# Fitting a helical minibinder to oligoribonuclease

The site near the C-terminus of oligoribonuclease from Buchnera aphidicola subsp. Schizaphis graminum mixes greasy isoleucines and phenylalanines with many lysines, spread over a helix and its flanking loops. A binder has to cover the nonpolar surface while leaving charges and exposed backbone either paired or in water.

Target sequence: MTINNENLIWIDLEMTGLNSEIHRIIEIATVITDTKLNIISEGPVIAIHQKEEHIVIMDEWNTKIHKKNGLIKRVQKSIYNESKAESKTIFFLKKWVPIQSSPICGNSVYQDRKFLARYMPNLENYFHYRCIDVSTIKELVNRWCPSFKKIKKQNHTALEDIHESIIELNFYKKIFFDTIKYSK

Starting binder: VTDDEAEQNRRQWAAMREMIEVADQLHATGGVNEEAVRIWGELIDAFAAEDYDRANELIDRLR

The two are predicted to dock like this:
Amino acid sequence: MTINNENLIWIDLEMTGLNSEIHRIIEIATVITDTKLNIISEGPVIAIHQKEEHIVIMDEWNTKIHKKNGLIKRVQKSIYNESKAESKTIFFLKKWVPIQSSPICGNSVYQDRKFLARYMPNLENYFHYRCIDVSTIKELVNRWCPSFKKIKKQNHTALEDIHESIIELNFYKKIFFDTIKYSK
Amino acid sequence: VTDDEAEQNRRQWAAMREMIEVADQLHATGGVNEEAVRIWGELIDAFAAEDYDRANELIDRLR
Repeated sequence: MTINNENLIWIDLEMTGLNSEIHRIIEIATVITDTKLNIISEGPVIAIHQKEEHIVIMDEWNTKIHKKNGLIKRVQKSIYNESKAESKTIFFLKKWVPIQSSPICGNSVYQDRKFLARYMPNLENYFHYRCIDVSTIKELVNRWCPSFKKIKKQNHTALEDIHESIIELNFYKKIFFDTIKYSK
Repeated sequence: VTDDEAEQNRRQWAAMREMIEVADQLHATGGVNEEAVRIWGELIDAFAAEDYDRANELIDRLR
């Protein structure tokens, strides 16, 4: 294991809803990549226990999704509260990336950062204040390359969502950012 | 989500993975030339148009 200040921390949260004041984090996953988007290490995938009162306020859509993928059962059985999940995640990150070195990376990560600021403030502080948000690139592609059909997200767990974000950004890197040097 | 939509979504992600792999292979093997650049451009157009049969054909030509 080699710590590197250029490594990128990818994160995804599953929550009971979109309002950080009343909804709670129920799953967290993290992945470390290098700057070329090669996966170096996958962090712990942690279901986070929440009181039943927080689970029952989920809307019908979230309830159906999280029951179907088995997350609600994992949340009910989990021994991890928010603080323990935060500590376990930071312990993993310390092996690969110094504090405040990596931007927060993912898809629509502003929402994740709001929840971290409220419920996992030490983890929120572990990231540099900037972000790499794949949804930003997707929005630009939609507007600047309108013949390009939208890449549609598949329904998944937090870890699967991270992998999709990395693949999508890598695809954009190959299409729009890499300088292809052509030789005969 | 209909079965047709799910199948198109699977083909989209499969094509994305293949295009990433082919690009990496071309750079690693020094196979980037004028014909490869042209085919790559056609491949991007096929992907953008959701023409995955054409995209797969072009991917095979780049291998």

All structures and binding changes described here were predicted by computation, and none was measured. Residues numbered up to 63 belong to the three-helix binder, and those above 100 to the target. Each variant was made from the running best, initially the starting binder, and compared with it.

## Variant 1: W13D/A23E/D24E/A48Q

W13 lay against I151, Q154, E164 and I167 and hydrogen-bonded to the K152 backbone. A23 touched K174, D24 formed a salt bridge with it, and A48 met F148 and the K149 backbone. Computed binding fell steeply, and the binder could not be placed reliably. Losing a broad aromatic contact was a plausible cause, though the four mutations could not be separated.

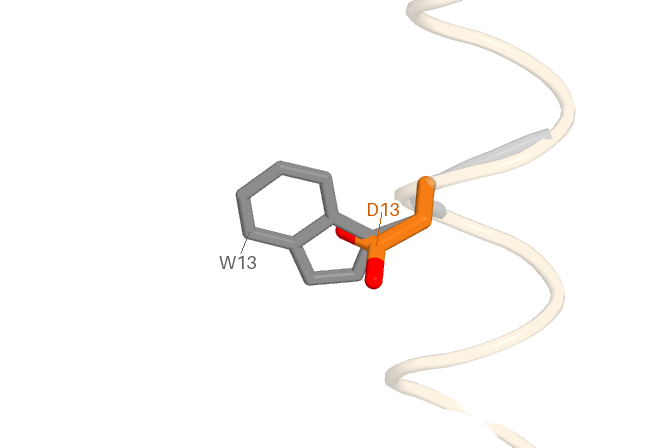
W13D, with the old binder laid onto the new pose, the old side chain gray and the new orange; target residues, otherwise blue, are too distant to appear. The close-ups each come from a single predicted structure, whose polar contacts are dashed; the text goes by what most predictions agree on, which may be fewer bonds.

## Variant 2: R11Q/A23S/L58F/I59L

Of these residues, only A23 consistently touched the target, at K174. The variant was expected to be a weaker binder. S23 still met K174 and H27 gained a hydrogen bond to T179, while W13 lost Q154. The helix 3 mutations may have disturbed the binder's own packing.

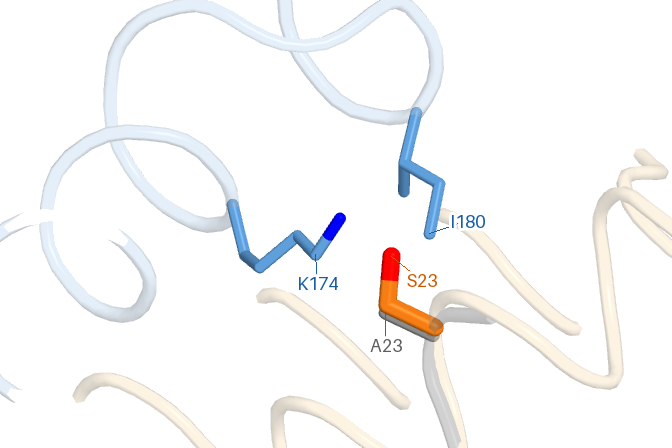
A23S beside target K174 and I180.

## Variant 3: N9Q/Q12I/M16D/W40I

N9 touched Q154, and Q12 hydrogen-bonded to the backbone of K150 and K152. M16 nestled among I151, E168 and F171, while W40 covered K174 and I180. Computed binding dropped sharply, leaving no trustworthy pose. One suspect was M16D, which would put a negative charge among nonpolar groups and beside a glutamate.

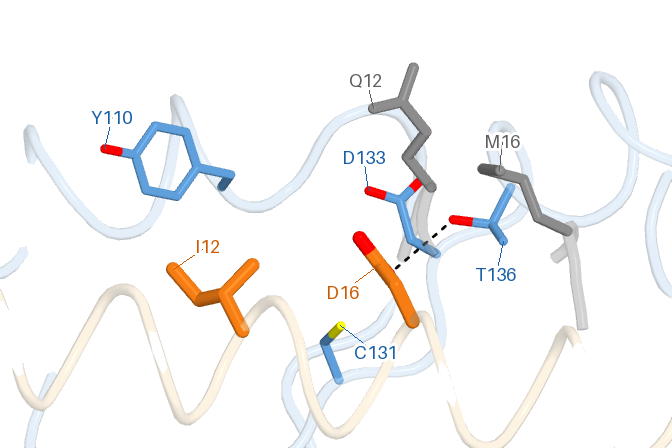
M16D and Q12I, with the old binder laid onto the new pose, near target Y110, C131, D133 and T136.

## Variant 4: W40M

The ring of W40, on helix 2, rested against K174 and I180. With methionine there, computed binding went down and the binder's placement became uncertain. A flexible nonpolar chain apparently could not replace the broad, rigid indole.

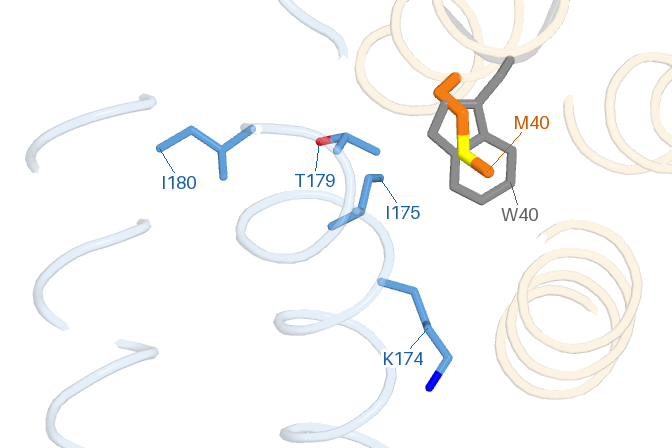
W40M with target K174, I175, T179 and I180.

## Variant 5: Q12M

Q12 leaned on I151 while bonding to the K150 and K152 backbone. Computed binding hardly moved, so the mutation was not kept. M12 retained only I151, and N9 picked up a hydrogen bond to the K152 backbone, perhaps offsetting the loss.

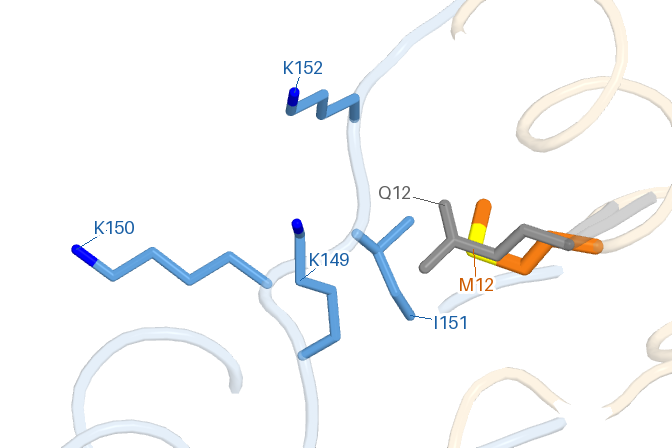
Q12M along target residues K149 to K152.

## Variant 6: M19L

M19, on helix 1, contacted F171. The variant was expected to bind about equally well, and the starting binder remained the running best. L19 reached both F171 and K174, while Q12 lost its backbone hydrogen bonds. Either nonpolar side chain seemed adequate beside the phenylalanine.

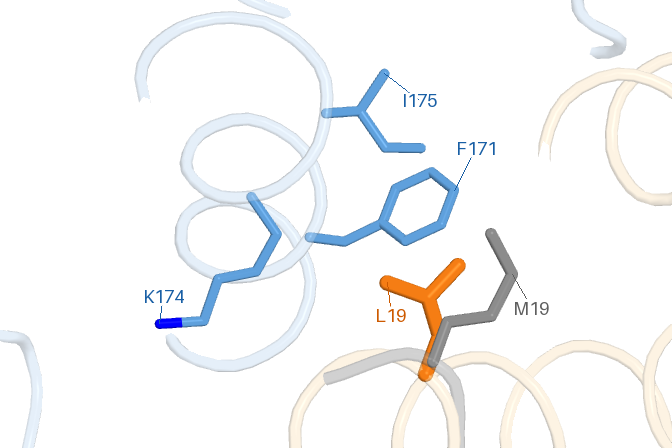
M19L with target F171, K174 and I175.

## Variant 7: V37S

V37, on helix 2, sat against Y182 in the target's terminal loop. Computed binding went up, making this the running best. S37 hydrogen-bonded to the I180 backbone and touched K181, and L26 gained contact with I180. A smaller side chain may have let the loop settle closer, with the hydrogen bond a possible bonus.

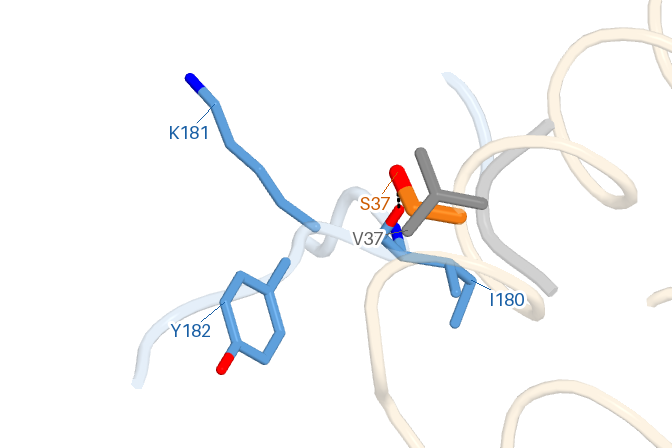
V37S beside target I180, K181 and Y182.

## Variant 8: N9T/A23S/S37A/I44V

In the running best, N9 touched K152, A23 met K174, S37 bonded to the I180 backbone, and I44 contacted F148 and I175. Computed binding probably went down, and the variant was set aside. A37 only grazed K181 and S183, V44 lost F148, and both L26 and W40 lost I180. Poorer coverage of I180 may have mattered, but no single mutation could be blamed.

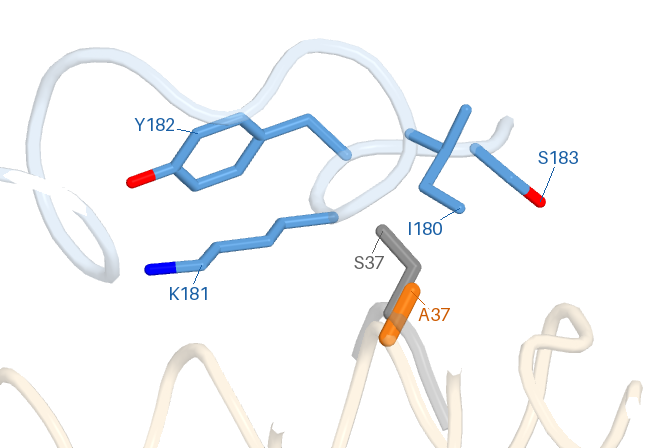
S37A with target residues I180 to S183.

## Variant 9: N9S/W13H/N33W/A48W

N9 met K152, W13 spanned I151, Q154, E164 and I167, N33 brushed Y182, and A48 touched F148. A much weaker binder was predicted. H13 kept the hydrogen bond to K152 but lost both isoleucines, while W48 spread across F148, K149, I151, F171 and I175. Those added contacts perhaps could not repay the smaller ring at position 13, or themselves reflected crowding.

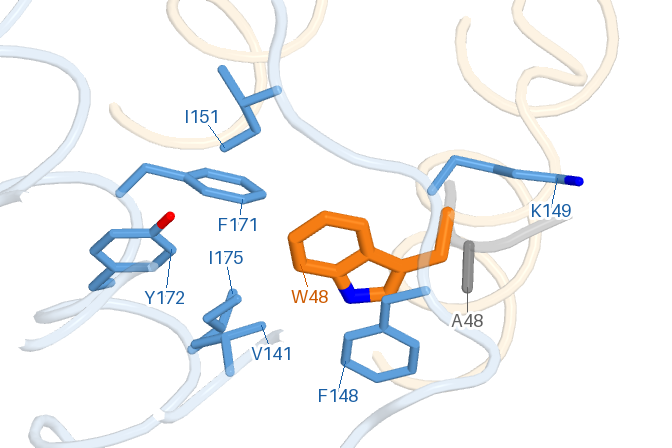
A48W among target residues including F148, K149, I151, F171 and I175.

## Variant 10: E42Q

E42 had no lasting contact with the target. Computed binding was essentially unchanged, and the mutation was dropped. Q42 merely skimmed K184, suggesting that this peripheral charge mattered little.

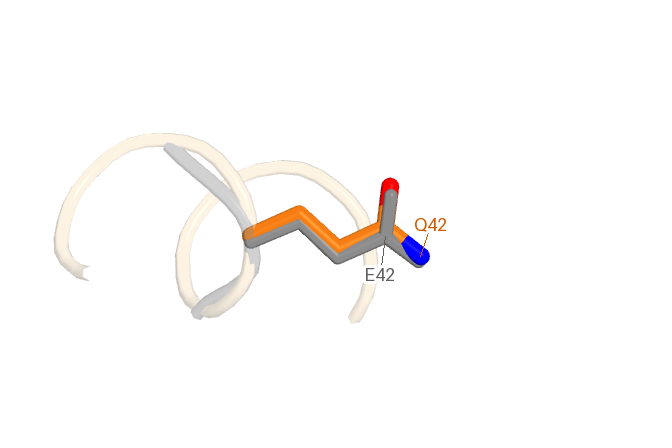
E42Q, with no target residue near enough to be drawn.

## Variant 11: N9T

N9 rested against K152. Threonine left computed binding level, so the running best stood. T9 touched both K152 and Q154, while contacts with the terminal loop rearranged. Either small polar residue appeared to suit this position.

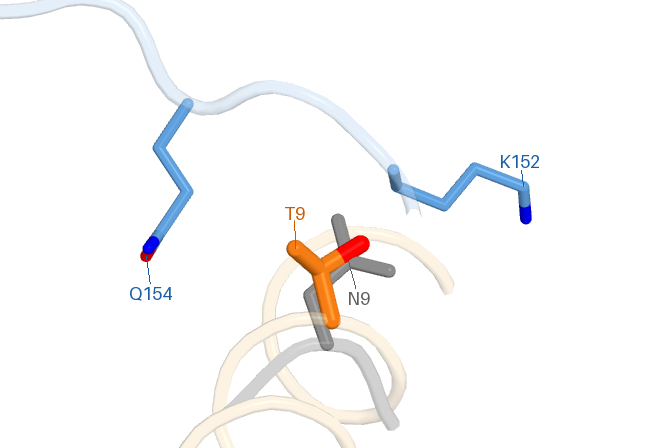
N9T with target K152 and Q154.

## Variant 12: R11Q/S37A/I44V/E50G

R11 lacked a regular target partner, S37 engaged I180 and K181, I44 met F148 and I175, and E50 lay against K149. This combination was expected to be a stronger binder, and all four mutations were carried forward.

The mutated residues themselves touched less: A37 grazed Y182, V44 kept I175, and G50 scarcely reached K149. However, Q8 and the A48 backbone both gained hydrogen bonds to K149. Glycine permits backbone angles that other residues resist, so G50 may have eased the fit there, although no variant isolated it.

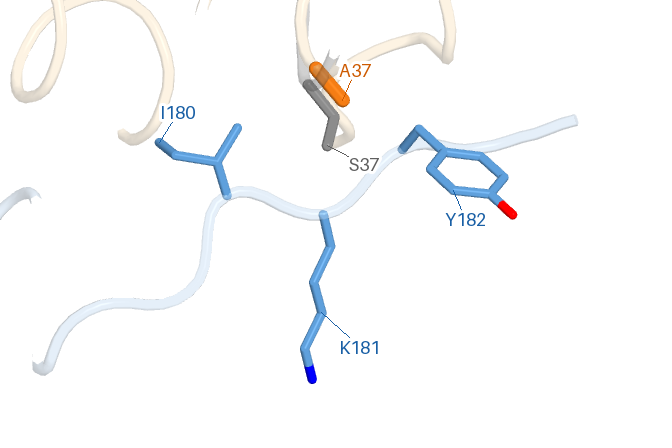
S37A beside target I180, K181 and Y182.

## Variant 13: A23S

A23 still sat against K174. Computed binding rose, and S23 joined the running best. It kept that contact, while W40 gained a hydrogen bond to T179 and A37 met I180 and K181, suggesting an indirect adjustment of the fit. Variants 2 and 8 had also carried A23S, so a group's result can be a poor guide to one member in another background.

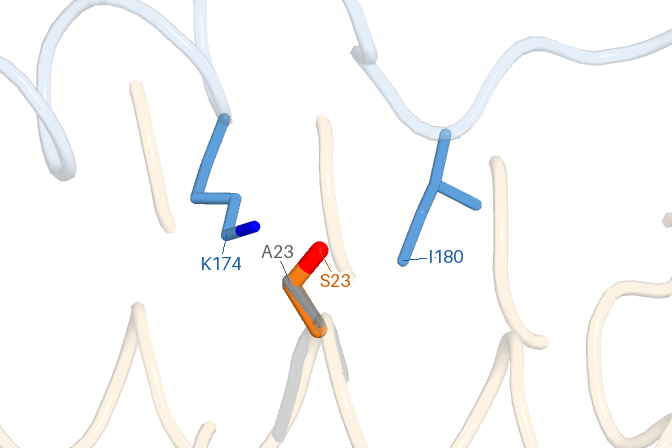
A23S with target K174 and I180.

## Variant 14: Q12D

Q12 touched I151 and bonded to the K150 and K152 backbone. Aspartate lowered computed binding and was rejected. D12 formed a salt bridge with K149 but gave up the earlier contacts. Since methionine had been tolerated without those hydrogen bonds, the likelier costs were losing I151 and partly burying a charge.

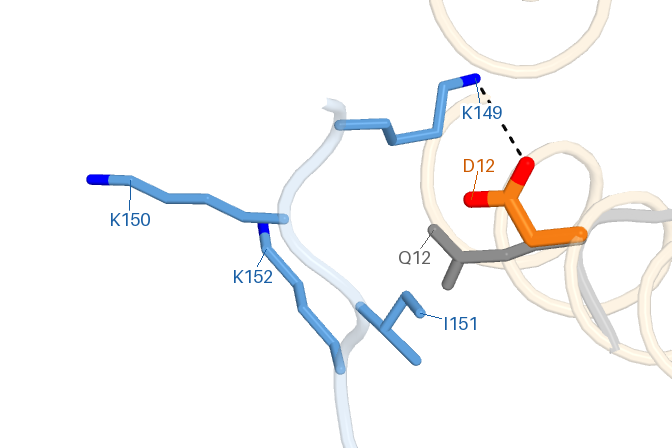
Q12D along target residues K149 to K152.

## Variant 15: W40Q

W40 covered K174 and I180 and hydrogen-bonded to T179. The variant was expected to be a far weaker binder. Q40 bonded to the K174 and I180 backbone, but Q12, M16 and R17 all lost contacts. Together with W40M, this suggested that the large aromatic surface mattered more than added hydrogen bonds.

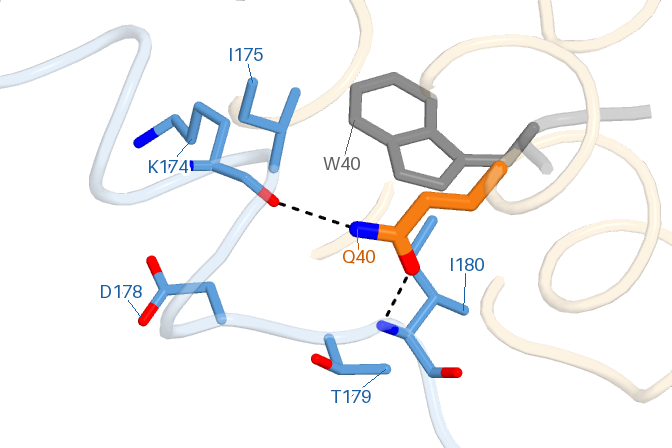
W40Q with target K174, I175, D178, T179 and I180.

## Variant 16: A36S

A36 made only glancing contact with I180. Computed binding edged up, and the mutation was kept. S36 had no persistent target partner, so the contacts did not explain this slight gain.

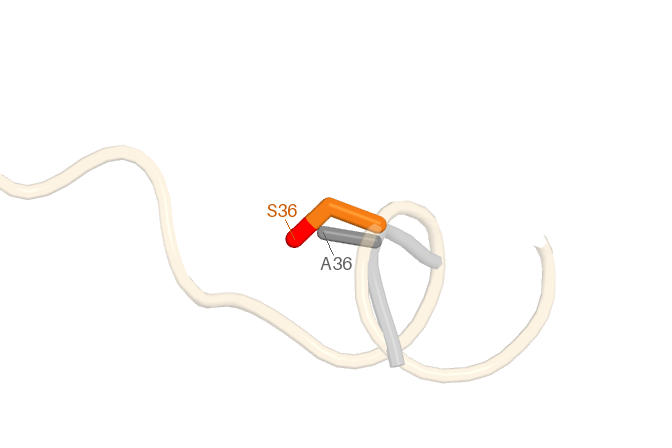
A36S, with no target residue close enough to show.

## What this target wants from a binder

Variant 16 was the overall best, carrying R11Q/A23S/A36S/V37A/I44V/E50G, and was expected to be a far stronger binder than the start.

Final binder: VTDDEAEQNRQQWAAMREMIEVSDQLHATGGVNEESARIWGELVDAFAAGDYDRANELIDRLR

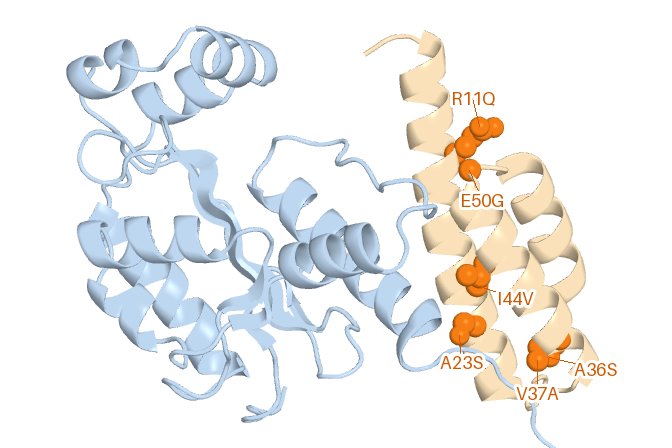
The final complex, with the target pale blue, the binder pale orange and side chains that differ from the start as orange spheres.

The predictions favored a nonpolar core with polar edges. On helix 1, W13, M16, M19 and I20 together covered I151, I167 and F171, while D24 paired with K174. On helix 2, W40 lay over K174 and I180, V44 met I175, and F47 and A48 covered F148. Single mutations supported tryptophan at position 40, whereas the case for W13 and M16 rested on contacts and grouped mutations.

Around that core, the predictions favored small residues: serine at 23, serine or alanine at 37, marginally serine at 36, and possibly glycine at 50. Positions 9, 19 and 42 tolerated conservative changes, and position 12 accepted glutamine or methionine, both long enough to reach I151. The predictions argued against aspartate at 12, against trading W40 for a smaller side chain and, less certainly, against shrinking W13 or putting a negative charge at 13 or 16.